# Mutations in a minibinder against MtrA

The target was the DNA-binding response regulator MtrA.

Target sequence: MQPKILVVDDDPAINEMLTIVLEAEGFDTSSVQDGAEAVEAFHTYDPDLVLLDLMLPGVNGIDICREIRRTSAVPIVMLTAKTDTVDVVLGLESGADDYITKPFKPKELIARIRARLRRVDDEPAEVLKIGDLTIDVPQHMVSRGDEEIALTPLEFDLLLEMARKPNQVHTRDELLETVWGYRNASDTRLVNVHVQRLRSKIELDPEHPEIILTVRGLGYKTGKPGV

Starting binder sequence: MSADELWELIEEALRRNDPERFREYFKELYKIYREIDDEEAEEILARVIEELYEYLKEWFRRGGGRRGRFFRRFRRRR

All structures and binding effects here were predicted, not measured, and could be mistaken.

## Trial 1: Leu45 to Met and Tyr53 to Arg

In this variant, predicted recognition of the target improved over the starting binder. Both mutations lay in binder helix 3. Met45 rested against target Pro106, as leucine had. Tyr53 had hydrogen-bonded to target Asp11 and touched Ala13, Ile14 and Met17; arginine kept the Ile14 contact and formed a salt bridge with Asp11. Charge pairing plausibly helped, although the binder also shifted and neither mutation was tested alone. The variant became the parent sequence.

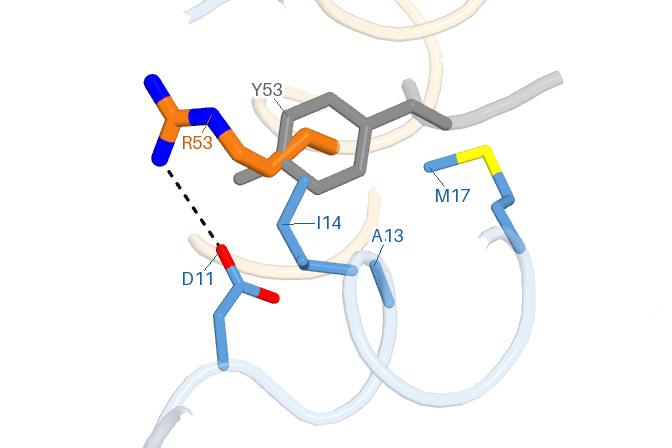
Tyr53 to Arg beside target Asp11, Ala13, Ile14 and Met17, with the old side chain gray, the new one orange and target residues blue. These views use one predicted model apiece and draw its polar contacts as dashes; some don't hold up in repeat predictions, and the text doesn't count them.

## Trial 2: Glu39 to Asp and Ala46 to Glu

The bottom line on this pair was much poorer predicted binding. Position 39, in binder helix 3, had no lasting target contact with either acid. Ala46 had lain against target Pro103, whereas glutamate found no stable partner, and the binder adopted a different pose.

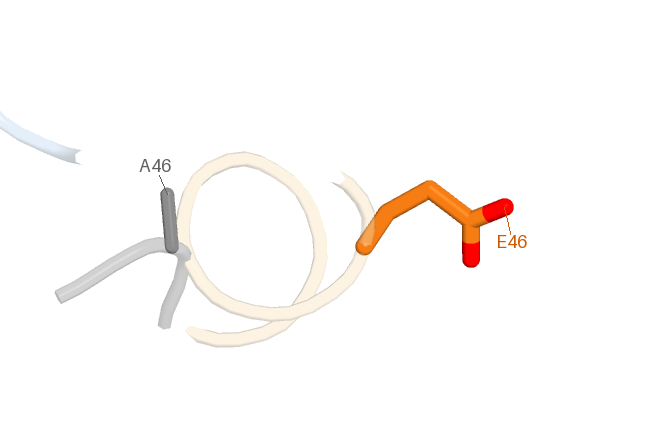
Ala46 to Glu, with the old binder laid onto the new pose and no target residue near enough to draw.

## Trial 3: Ala46 to Glu

The Ala46 to Glu variant lost much of its predicted affinity. No reliable bound arrangement emerged, so this mutation was damaging even without Asp39. A longer, charged side chain probably fitted badly where alanine's methyl group had met the target loop at Pro103.

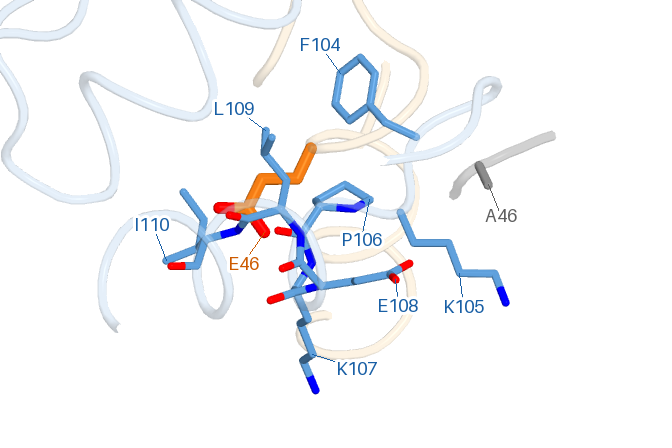
Ala46 to Glu laid onto the earlier design's pose, beside target residues Phe104 through Ile110.

## Trial 4: Leu52 to Ile and Leu56 to Phe

Given these mutations, binding was expected to improve. Both helix 3 positions of the binder kept their partners: Ile52 met target Met17, and Phe56 met target Ala13. Binder Ala46 lost its steady contact with Pro103. The branched isoleucine and broad aromatic ring may have fitted the nonpolar face of the target helix better, but the contacts did not explain the gain. Both mutations entered the parent sequence.

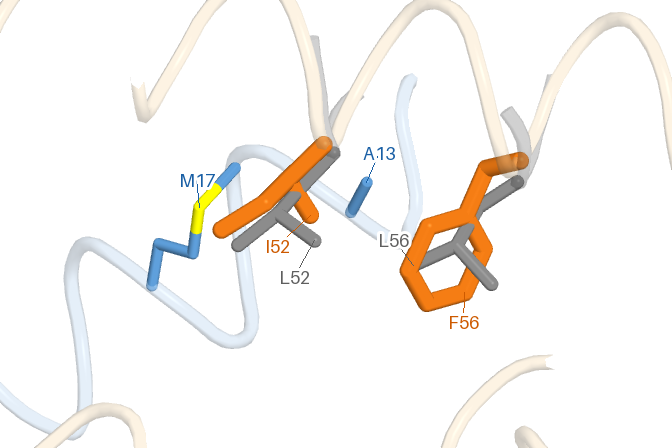
Leu52 to Ile and Leu56 to Phe, with target Ala13 and Met17.

## Trial 5: Tyr30 to Ile

The change from Tyr30 to Ile greatly loosened the binder's modelled hold on the target. From binder helix 2, tyrosine had reached target Val21, Ala24, Glu25 and Pro106, and had hydrogen-bonded to Glu25. With isoleucine, the complex could not be placed with confidence. The shorter side chain presumably could not span these two segments of the target, and it offered no hydroxyl.

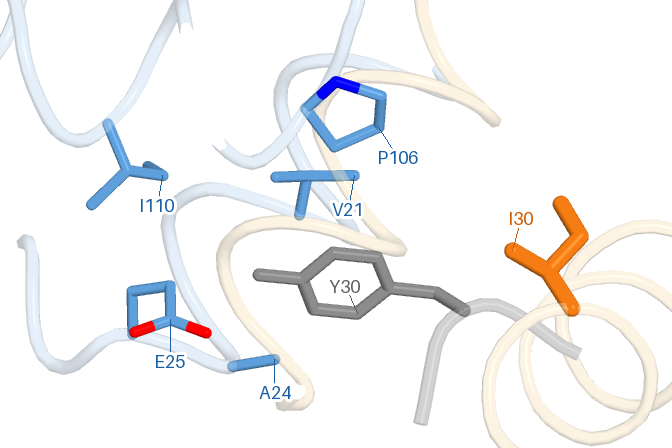
Tyr30 to Ile laid onto the earlier design's pose, with target Val21, Ala24, Glu25, Pro106 and Ile110.

## Trial 6: Phe74 to Arg

With Arg74 in place, the binder was predicted to outbind the parent sequence. Phe74, in the binder's C-terminal loop, had leaned against target Glu16; arginine made no persistent contact. Elsewhere, binder Glu42 gained a hydrogen bond to the backbone of target Glu108. Exchanging a hydrophobic ring for a positive charge near an acidic residue may have helped, though any benefit seemed indirect. Arg74 was carried forward.

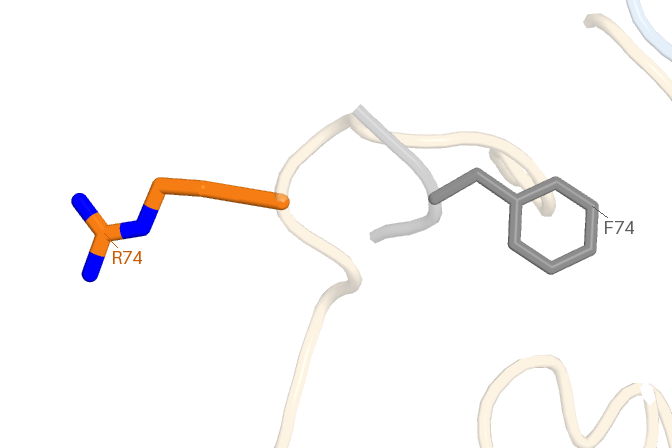
Phe74 to Arg, with the old binder laid onto the new pose and no target residue within drawing range.

## Trial 7: Glu39 to Asp and Ile52 to Leu

In this variant, computed recognition of the target was poorer than in the parent sequence. Asp39 gained a salt bridge to target Lys105, while Leu52 left target Met17 for Ala13 and Glu16. The binder shifted, and its Glu42 lost a hydrogen bond to the backbone of target Lys107. The new charge pair apparently did not compensate for the rearrangement, which could not be assigned to either mutation.

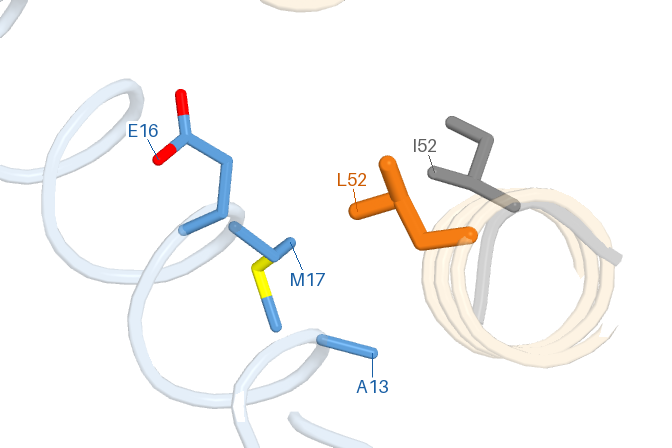
Ile52 to Leu, with the old binder laid onto the new pose, near target Ala13, Glu16 and Met17.

## Trial 8: Phe70 to Tyr and Arg74 to Trp

The verdict on these two loop mutations was far poorer predicted binding. Neither aromatic residue at binder position 70 engaged the target consistently. Trp74 restored a ring against target Glu16, but the pose moved and binder Glu42 lost its hold on target Lys107. This agreed with arginine being preferable to an aromatic at position 74, although Tyr70 may have contributed.

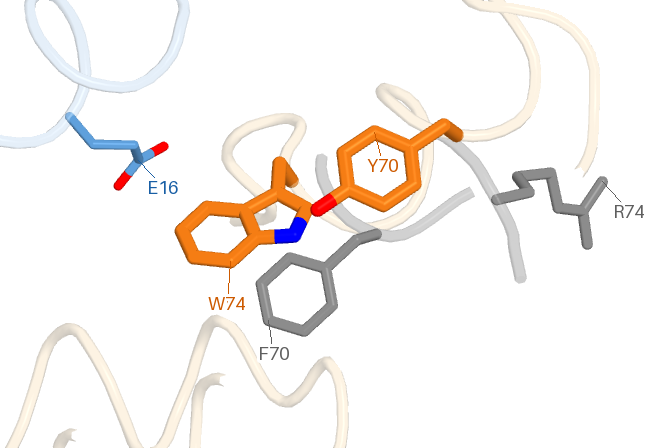
Arg74 to Trp and Phe70 to Tyr, with the old binder laid onto the new pose, near target Glu16.

## Trial 9: Ile49 to Ala

The Ile49 to Ala variant suffered a large loss of predicted affinity. Ile49, in binder helix 3, had nestled among target Met17, Phe104 and Pro106. Alanine yielded no dependable pose, probably because a methyl group left this hydrophobic junction unfilled.

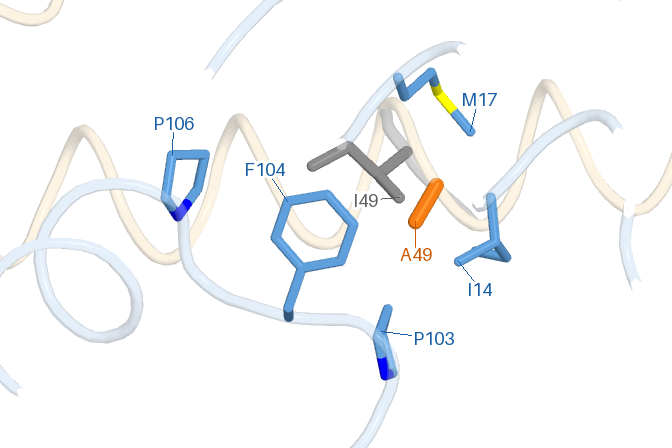
Ile49 to Ala laid onto the earlier design's pose, with target Ile14, Met17, Pro103, Phe104 and Pro106.

## Trial 10: Ala46 to Glu

Given Ala46 to Glu in the current parent sequence, expected binding was greatly diminished. Alanine by now only grazed target Pro103, Phe104 and Lys105, yet glutamate again left the pose uncertain. The nearby lysine did not rescue the acid, suggesting that this site had little room for a carboxylate.

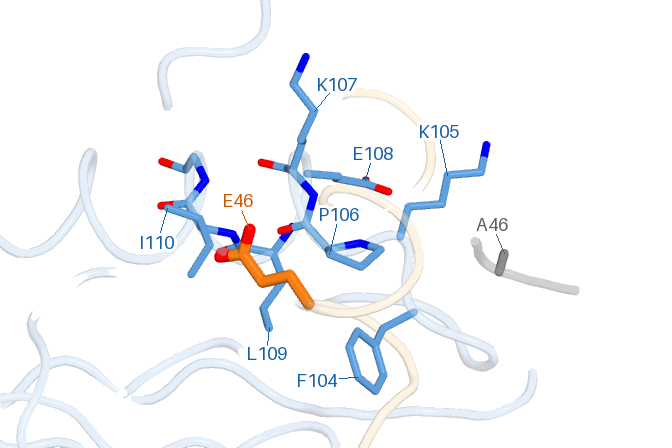
Ala46 to Glu laid onto the earlier design's pose, beside target residues Phe104 through Ala111.

## Trial 11: Asp37 to Ile and Ala46 to Met

Together, these changes loosened the binder's predicted hold. Binder loop position 37 only brushed target Lys107, before and after. Met46 made fuller contact than alanine with target Pro103 and Lys105, and binder Arg34 gained a hydrogen bond to the backbone of target Ala24. These gains left the decline unexplained; crowding at 46 or an exposed hydrophobic group at 37 could have been responsible.

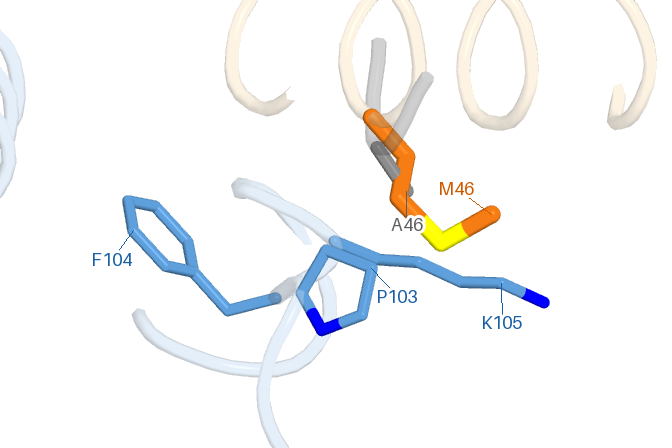
Ala46 to Met, with target Pro103, Phe104 and Lys105.

## Trial 12: Glu42 to Met

With Met42 in place, the binder was predicted to fall far short of the parent sequence. Glu42, in binder helix 3, had lain along target Lys105 and Lys107 and hydrogen-bonded to the backbone of Lys107 and Glu108. Methionine, which could not replace those bonds, settled against Pro103, Phe104 and Lys105. The binder shifted, and its Ile49 lost target Phe104 and Pro106. The carboxylate thus seemed to keep the neighboring hydrophobic contacts aligned.

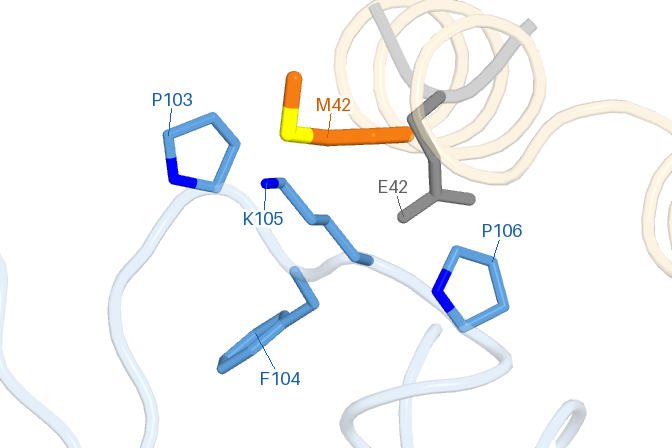
Glu42 to Met, with the old binder laid onto the new pose, beside target residues Pro103 through Pro106.

## Trial 13: Tyr30 to Leu

In the Tyr30 to Leu variant, predicted recognition was much poorer than in the parent sequence. Like isoleucine, leucine gave no credible bound pose. Hydrophobicity alone appeared insufficient: tyrosine's reach to target Pro106, its hydrogen bond to target Glu25, or both probably mattered.

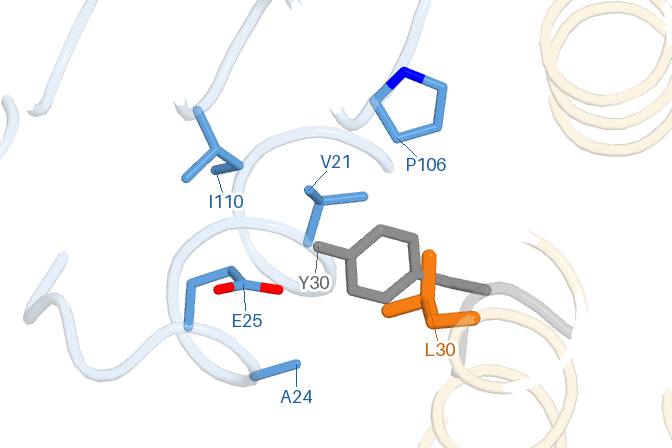
Tyr30 to Leu, with target Val21, Ala24, Glu25, Pro106 and Ile110.

## Trial 14: Ile49 to Ala and Ile52 to Leu

The net result of this pair was far poorer modelled binding. Ala49 kept target Met17 but lost Phe104 and Pro106, and Leu52 again moved from Met17 to Ala13 and Glu16. In the displaced binder, Glu42 lost both hydrogen bonds to the target backbone. Ala49 had already been costly alone, and Leu52 did not make up for it.

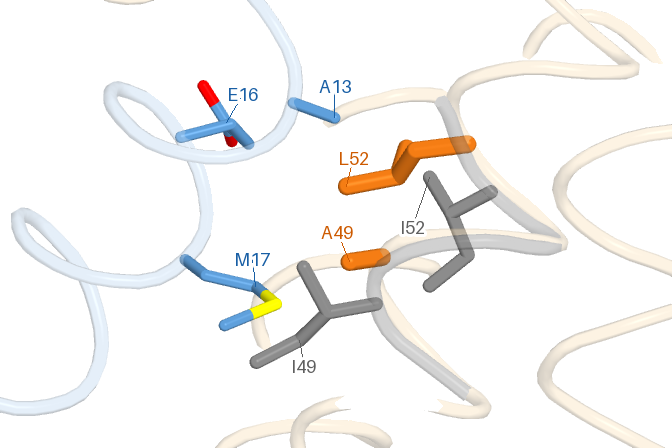
Ile49 to Ala and Ile52 to Leu, with the old binder laid onto the new pose, near target Ala13, Glu16 and Met17.

## Trial 15: Glu42 to Met and Phe56 to Leu

This variant lost a great deal of predicted affinity. Met42 again gave up glutamate's backbone hydrogen bonds, and the shift pulled binder Ile49 away from target Phe104 and Pro106. Leu56 only skimmed target Pro12, whereas phenylalanine had rested on Ala13. Because Met42 alone had caused a large loss, the effect of Leu56 remained unclear.

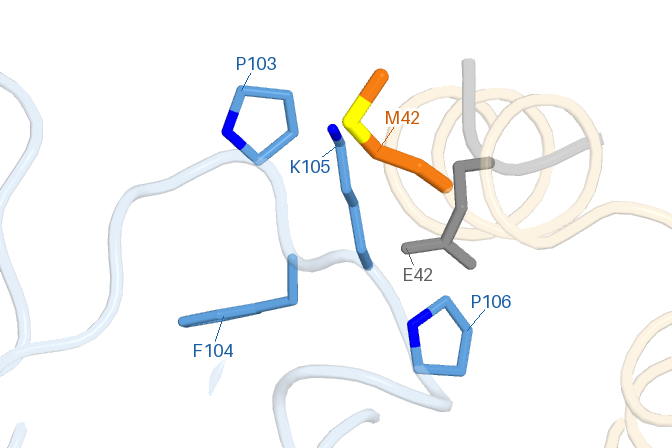
Glu42 to Met, with the old binder laid onto the new pose, alongside target Pro103, Phe104, Lys105 and Pro106.

## What MtrA wants from a binder

The best design came from trial 6 and carried Met45, Ile52, Arg53, Phe56 and Arg74. It was predicted to bind far better than the starting binder, with a confidently modelled interface.

Final binder sequence: MSADELWELIEEALRRNDPERFREYFKELYKIYREIDDEEAEEIMARVIEEIREYFKEWFRRGGGRRGRFFRRRRRRR

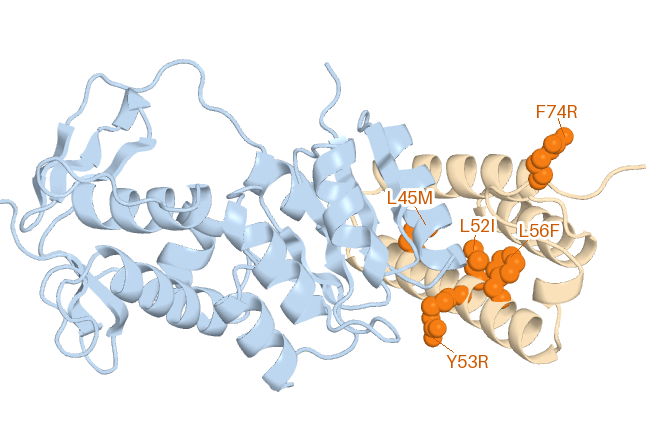
The final complex, with the target pale blue, the binder pale orange and side chains that differ from the start as orange spheres.

The predictions most clearly favored three binder anchors: tyrosine at 30, spanning target Val21 to Pro106 and bonding to Glu25; a carboxylate at 42, meeting the backbone of target Lys107 and Glu108; and a substantial hydrophobic side chain at 49, among target Met17, Phe104 and Pro106.

Around these, they favored nonpolar Met45, Ile52 and Phe56 against target Pro106, Met17 and Ala13, respectively, and Arg53 opposite target Asp11, although these four were introduced only in pairs. Binder Arg23 and Arg72 also formed salt bridges with target Glu16, and binder Arg34 with Glu25, but were never varied. Small alanine was preferred at 46, and arginine over an aromatic at 74.

The predictions disfavored isoleucine or leucine at 30, methionine at 42, glutamate at 46 and alanine at 49. New contacts elsewhere did not offset a disturbed anchor.